Designing a nanobody against a Spirosoma DUF3224 protein

The target is a DUF3224 domain-containing protein from Spirosoma. The site lies mostly on beta strands, with a few neighbouring loops, and mixes aromatic, aliphatic, polar and charged side chains.

Target sequence: MKATAQRIYKSWKEDAYDELDGAPKLTQSRVRNTFVGDIEGESWEEYLMMYRSDDSCSFIGLERIIGKLGERSGSFVVQGIGTYENGMAHASLTIIPGSGTGDLIGIRGQGEYVAPKGQYSTVTLDYEFN

Starting nanobody (VHH) sequence: QVQLVESGGGVVQPGRSLRLSCAASGSTSNIILMGWYRQAPGKQRELVASIFTSDGITNYADSVKGRFTISRDNSKNTMYLQMNSLKPEDTAVYYCYAIVMKASSWSDPSSDDYWGQGTQVTVSS

This is the structural model for those sequences.
């Protein structure tokens, strides 16, 4: 099964948690989003970021999505690993097995997102159920 | 601040058409998505259609695909919902909706939601 949706940032709070002179800083980002499309709902993210410069970083995080995926209602968790370079964020996504609730119990799969600097990211998932 | 004003609701027979309009005013340059939600008596508010301002990507609820069309006139900050082949199940209060970005940078990409007052659409025979 395939899903495409846009993820719109609702709030973003980022704090440095490790700064060492002469080294790339580490931050934690807490992000709330709204989804529109084949995913309809809200999400919360926790990201860890390492900045090579103001416009270059690598990140990893977890995102709990709550709402509808196609015709099914529930929640699930996605792991993201990616980079921000040249004004674009790219992430590989994994639906964490065992994270599904409600009509989404047994969900698994993978996907990606692409986010130009600014307004929203495009998320694609390829998913199935046990 | 953004203000949203709906118009075009009314009472129509099944199979007829209506066109809803939503005019946006105020700080409209930061609108990133506009859309329509509806709420029937005893039901939760649901997305009907949405459109992104930057690239025109649209989304529709399955129940309205092929019958409803969302469009936007950028020069007038007005969004439209063309509703064809109306069914009694489409009876609801229709709300204009917008998502507005608070800041235009990656360092603060937060947003707010804005709602219109709603316009009644009644489809009955």
């Amino acid at each position: 099964m395939k899903a495409t949706a846009q993820r719109i940032y609702k709030s973003w709070k980022e704090d440095a948690y490790d700064e060492l002179d002469g080294a790339p800083k580490l931050t934690q980002s807490r992000v709330r989003n709204t989804f529109v499309g084949d995913i309809e709902g809200e999400s919360w993210e926790e990201y860890l970021m390492m900045y090579r410069s103001d416009d270059s970083c690598s990140f990893i995080g977890l995102e709990r999505i709550i709402g509808k995926l196609g015709e099914r209602s529930g929640s699930f968790v996605v792991q993201g690993i990616g980079t921000y370079e040249n004004g674009m964020a790219h992430a590989s996504l994994t639906i964490i097995p065992g994270s599904g609730t409600g009509d989404l119990i047994g969900i698994r799969g993978q996907g990606e997102y692409v986010a130009p600097k600014g307004q929203y990211s495009t998320v694609t998932l390829d998913y199935e159920f046990n | 601040q953004v203000q949203l004003v709906e118009s075009g609701g009314g009472v129509v027979q099944p199979g007829r058409s209506l066109r809803l309009s939503c005019a946006a005013s105020g700080s409209t340059s930061n609108i990133i998505l506009m859309g329509w939600y509806r709420q029937a008596p005893g039901k939760q508010r649901e997305l009907v259609a949405s459109i992104f301002t930057s690239d025109g990507i649209t989304n529709y609820a399955d129940s309205v695909k092929g019958r409803f069309t969302i469009s936007r006139d950028n020069s007038k900050n007005t969004m439209y919902l063309q509703m064809n082949s109306l069914k009694p199940e489409d009876t609801a209060v229709y709300y204009c909706y917008a998502i507005v970005m608070k800041a235009s940078s990656w360092s603060d990409p937060s947003s707010d939601d804005y709602w219109g007052q709603g316009t009644q659409v009644t489809v009955s025979s």

All structures and outcomes here are computed predictions, and none comes from an experiment. Residues are numbered sequentially along each chain, not by an antibody scheme. Each candidate is made from, and compared with, the incumbent, the best design so far.

Can I order S107G without worrying about losing binding?

Result: Yes, binding is predicted to hold steady. Neither serine nor glycine at this CDR3 position keeps a stable contact with the target. The neighbouring binder W106 loses its contact with target K117, at no evident cost. The starting design remains the incumbent.

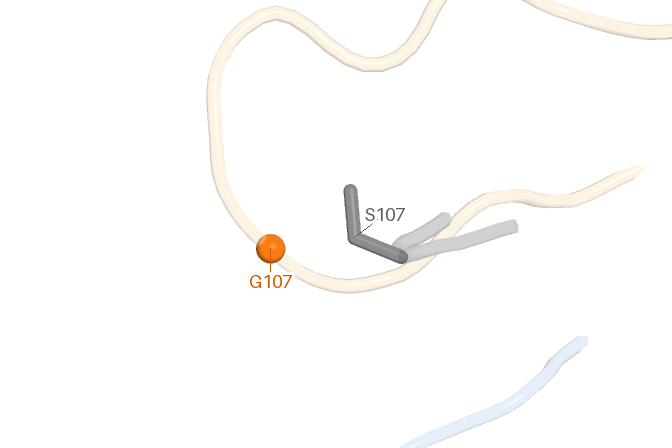
S107G, with the old binder laid onto the new pose, the old side chain gray and the new orange; target residues, blue in close-ups, are too distant to appear here. The close-ups each come from a single predicted structure, whose polar contacts are dashed; a bond that most other predictions lack is treated as absent in the text.

Does the L33F and D113A candidate weaken or strengthen association with the target?

Result: It is predicted to weaken it. In the incumbent, L33 in CDR1 rests on target V36, and D113 in CDR3 forms a salt bridge with target K10. The candidate cannot be placed reliably on the target. Crowding by phenylalanine or loss of the charge pair could be responsible, and neither mutation is kept.

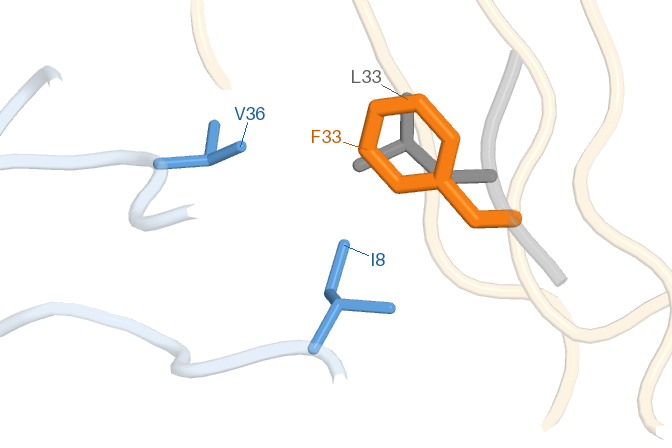
L33F with target I8 and V36.

Which label fits M101H with S111Q: beneficial, detrimental or neutral?

Result: Strongly detrimental, by prediction. In CDR3, M101 lies against target Q119, while S111 hydrogen-bonds to the backbone of target Y9 and K10. Glutamine may be too long to sit so near that strand, but the candidate's binding mode is uncertain and histidine may share the blame. Both are dropped.

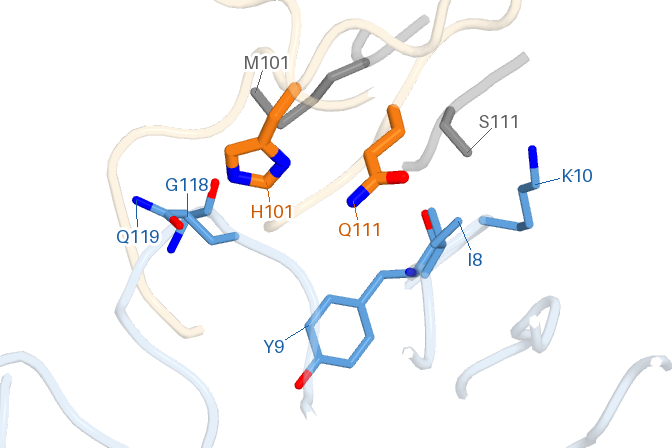
S111Q and M101H with target I8, Y9, K10, G118 and Q119.

I'm planning to introduce S111W. What happens to binding?

Result: Predicted binding falls sharply, and serine stays. The serine hydroxyl bonds to the backbone of target Y9 while its own backbone pairs with target K10. Tryptophan lacks that hydroxyl, and its bulk probably pushes the backbones apart, although no dependable structure emerges to show this.

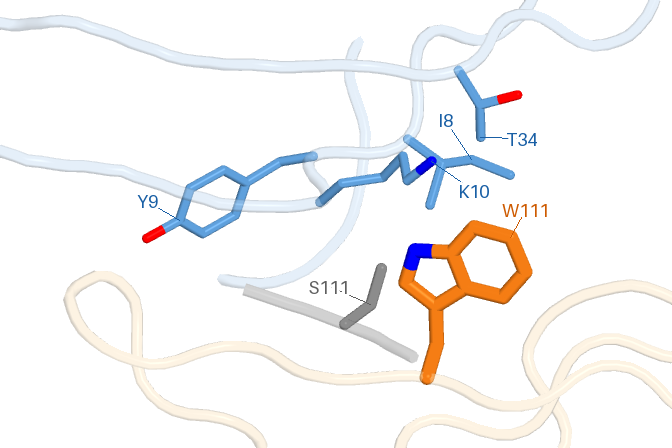
S111W with target I8, Y9, K10 and T34.

Does I32S undermine what the incumbent already does well?

Result: Yes, binding is expected to weaken. I32 in CDR1 leans on target Q119, and with serine the binder's placement becomes uncertain. A small polar side chain probably cannot replace the packing surface of the branched isoleucine, which is retained.

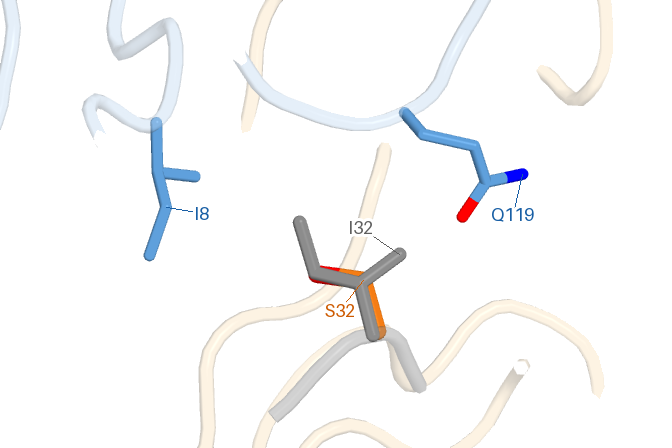
I32S with target I8 and Q119.

Does the D55E candidate bind less or more avidly than the incumbent?

Result: About equally avidly, as modelled. Either acid at this CDR2 position hydrogen-bonds to target Y120, suggesting room for the extra methylene. New contacts from binder I57 to target Q6 and binder S110 to target S11 bring no clear benefit, so the incumbent stands.

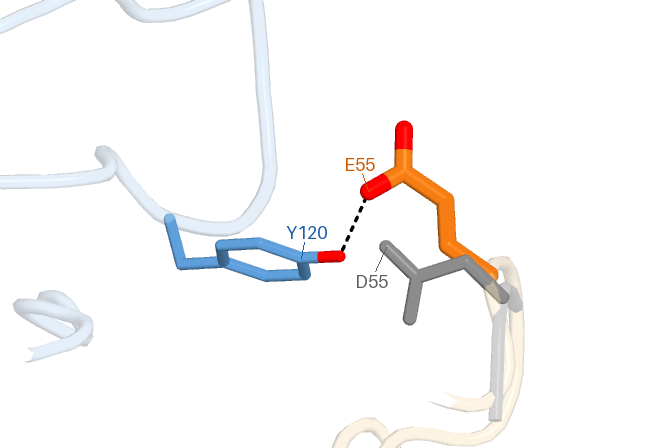
D55E with target Y120.

Can I order M101Y with D113Q and expect to keep binding?

Result: No, binding is predicted to drop. In CDR3, a rigid ring replaces the flexible methionine beside target Q119, and a neutral amide replaces the acid paired with target K10. Glutamine cannot form that salt bridge, but either mutation could cause the loss, and the candidate's contacts are uncertain. Neither is carried forward.

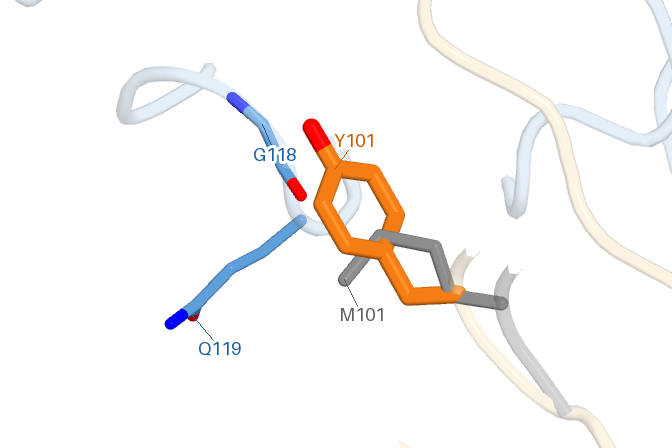
M101Y with target G118 and Q119.

Does F52Q with I99R weaken or strengthen the association?

Result: It greatly weakens the computed association. F52 in CDR2 covers target Q6, I8 and Y120, and I99 in CDR3 also meets I8. The candidate finds no convincing fit. Making both side chains polar probably strips hydrophobic cover from I8, and arginine may also be repelled by target K10. The pair is discarded.

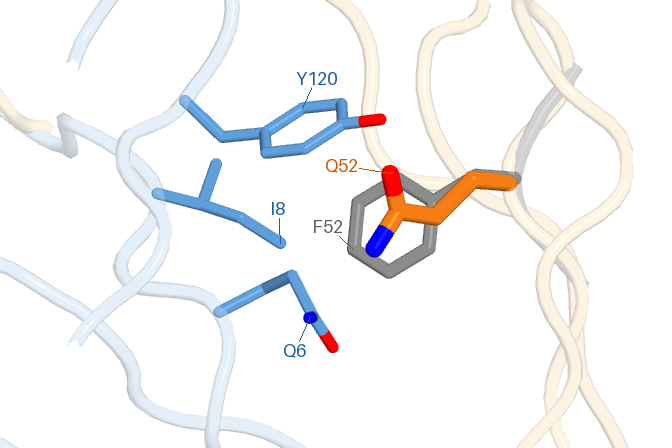
F52Q, with the candidate laid onto the earlier design's pose, beside target Q6, I8 and Y120.

Is F52L with P109M beneficial, detrimental or neutral?

Result: Beneficial in the prediction, and this candidate becomes the incumbent. L52 keeps the contacts with target Q6 and Y120 but gives up I8. In CDR3, P109 rests against target Y9 and W12, whereas M109 makes a backbone-to-backbone hydrogen bond with W12. Replacing proline frees a backbone NH and relaxes the chain, which may allow this pairing.

Elsewhere, binder L33 reaches target I8, framework Y37 hydrogen-bonds to target E40, and framework L47 meets target V36. Binder D62 also no longer sits close to the like-charged target E71. The gain cannot be assigned to either mutation alone.

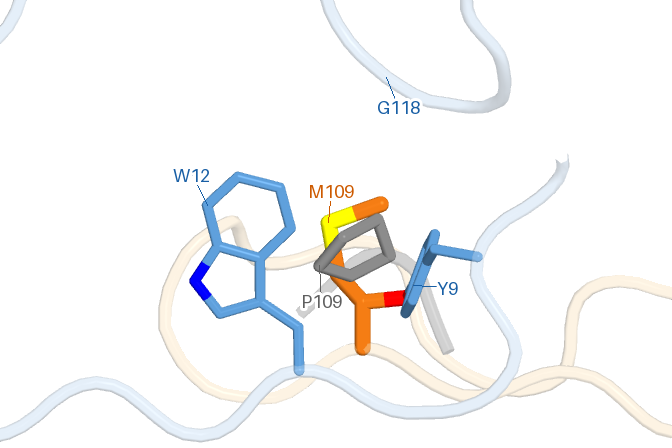
P109M with target Y9, W12 and G118.

If I introduce I32H, what happens to binding?

Result: Predicted binding decreases. In the new incumbent, I32 sits against target I8, while histidine lies against target Q119 and Y120 instead. These contacts apparently do not repay the loss of the aliphatic one, so isoleucine stays.

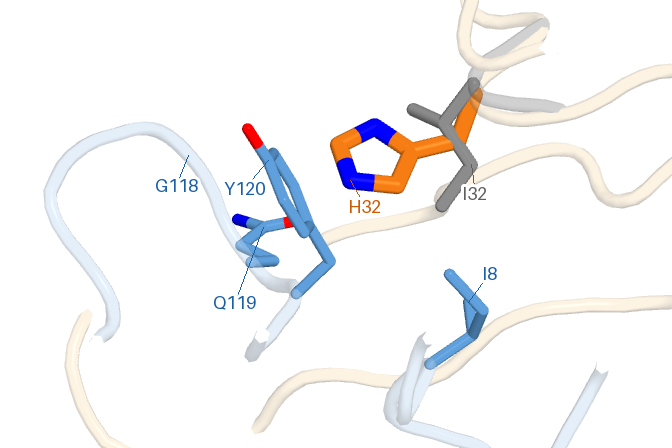
I32H with target I8, G118, Q119 and Y120.

Does I32L with S107W undermine the incumbent's strengths?

Result: Yes, modelled binding is weaker. L32 only grazes target I8 and Q119, where isoleucine fits against I8. S107 skims target W12, K13 and E14, whereas W107 presses on W12, E14 and Y51 and adds a backbone hydrogen bond to W12. Looser packing at position 32 may outweigh these additions, or tryptophan may carry its own cost. Both mutations are dropped.

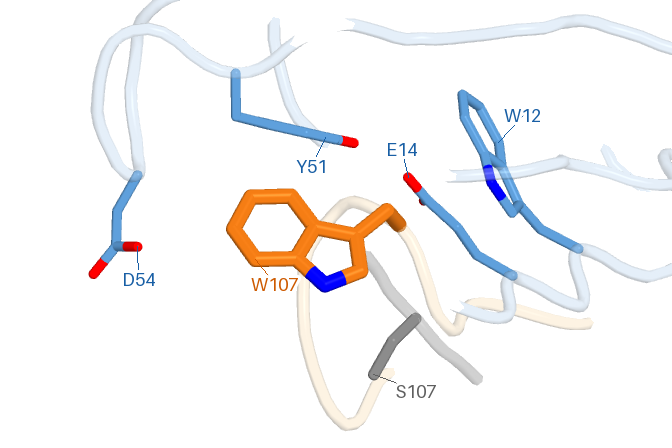
S107W with target W12, E14, Y51 and D54.

Made on the present incumbent, does S107G bind less or more avidly?

Result: More avidly, by prediction, and it is carried forward. Like serine, glycine only brushes target W12 and E14. The main change is next door, where binder W106 now nestles against target M49 and Y51 and hydrogen-bonds to Y51, although binder M109 loses its backbone bond to target W12.

Glycine's flexibility probably lets the loop seat the tryptophan. The same mutation is neutral in the starting design, so its benefit appears to depend on F52L, P109M or both.

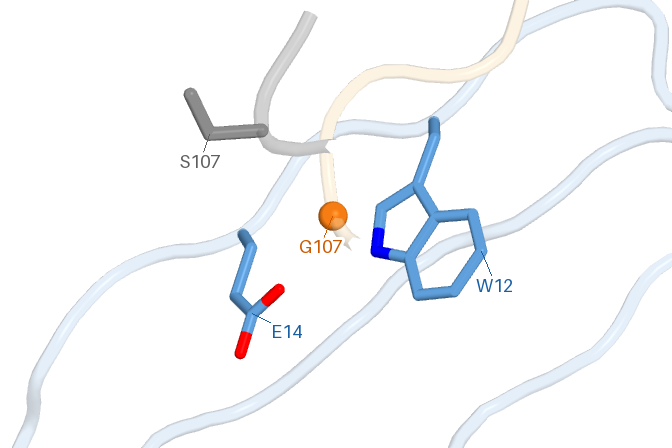
S107G with target W12 and E14.

Can I order I32L with G107S without risking binding?

Result: No, binding is expected to drop, and the incumbent stands. Leucine again makes only glancing contact with target I8 and Q119. With serine restored, binder W106 loses its contacts with target M49 and C57 and its hydrogen bond to Y51. Backbone hydrogen bonds gained from binder M109 to target W12 and binder S111 to target K10 do not appear to compensate. Both mutations may contribute.

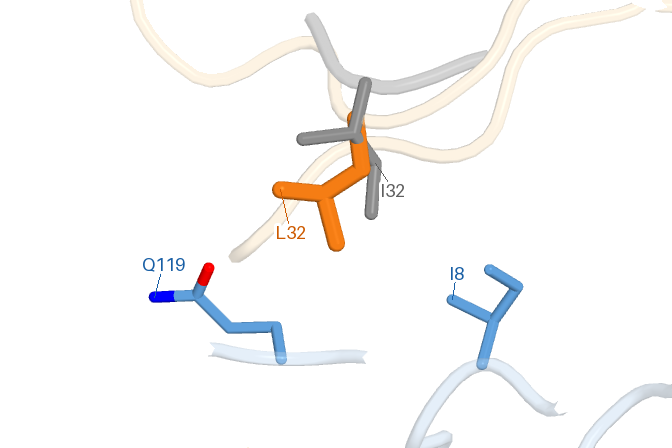
I32L with target I8 and Q119.

Does S110A weaken or strengthen the association?

Result: It is predicted to do neither. Both serine and alanine at this CDR3 position lightly touch target Y9, K10 and S11, so the hydroxyl seems dispensable. Binder M109 regains its backbone bond to target W12 without clear benefit, and the mutation is not kept.

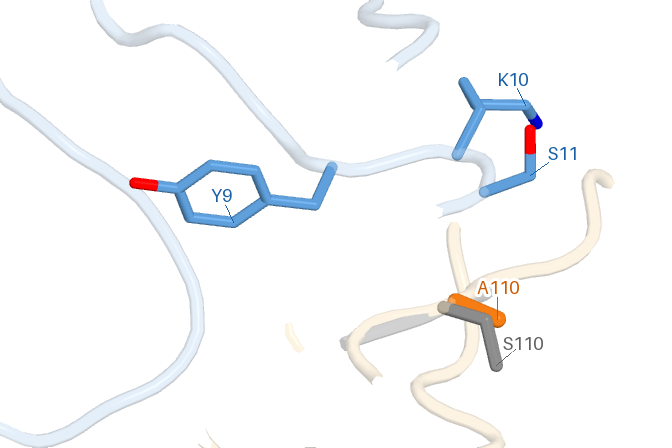
S110A with target Y9, K10 and S11.

Which label suits I99D: beneficial, detrimental or neutral?

Result: Beneficial, as computed, and the mutation is kept. Aspartate preserves isoleucine's contact with target I8 and adds a salt bridge with target K10, which also pairs with binder D113. Charge complementarity is the likely reason. It would also fit the poor showing of the candidate containing I99R, though that one carries F52Q too.

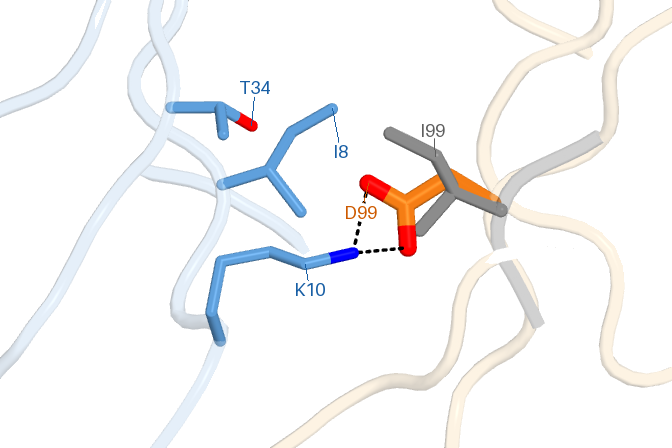
I99D with target I8, K10 and T34.

The best design overall carries F52L, I99D, S107G and P109M. It is predicted to bind far better than the starting design, and its interface is modelled with confidence.

Final sequence: QVQLVESGGGVVQPGRSLRLSCAASGSTSNIILMGWYRQAPGKQRELVASILTSDGITNYADSVKGRFTISRDNSKNTMYLQMNSLKPEDTAVYYCYADVMKASSWGDMSSDDYWGQGTQVTVSS

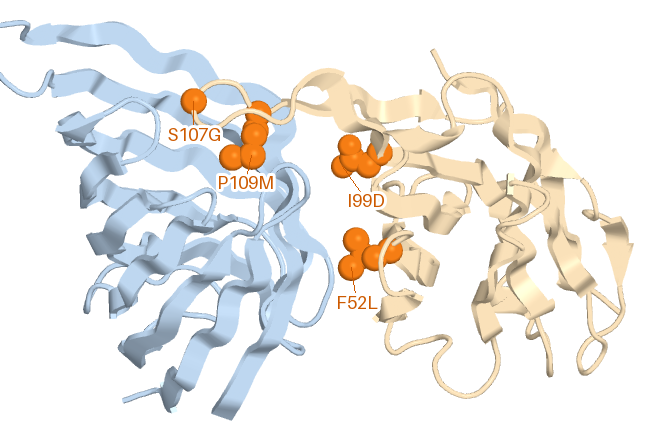
The final complex, with the target pale blue, the binder pale orange and the side chains that differ from the start as orange spheres.

Against this target, the predictions favor a CDR3 that runs closely along the strand from target Y9 to W12. Binder S111 supplies a small hydroxyl side chain and backbone pairing, M109 lies against target Y9 and W12, and acids at binder positions 99 and 113 pair with target K10. Binder W106 fills a largely hydrophobic patch formed by target W12, M49, Y51, C57, F59, Y84 and A89, apparently helped by glycine at 107 once L52 and M109 are present.

In the other loops, they favor aliphatic side chains: binder I32 and L33 over target I8, with L33 also on V36, and binder L52 against target Q6 and Y120. Either acid serves at binder position 55 to hydrogen-bond with Y120.

The predictions argue against bulk at binder position 111 and against serine or histidine at 32. With less certainty, because these mutations come only in pairs, they also disfavor leucine at 32, rings at 33 or 101, glutamine at 52, arginine at 99, tryptophan at 107 and removal of the charge at 113.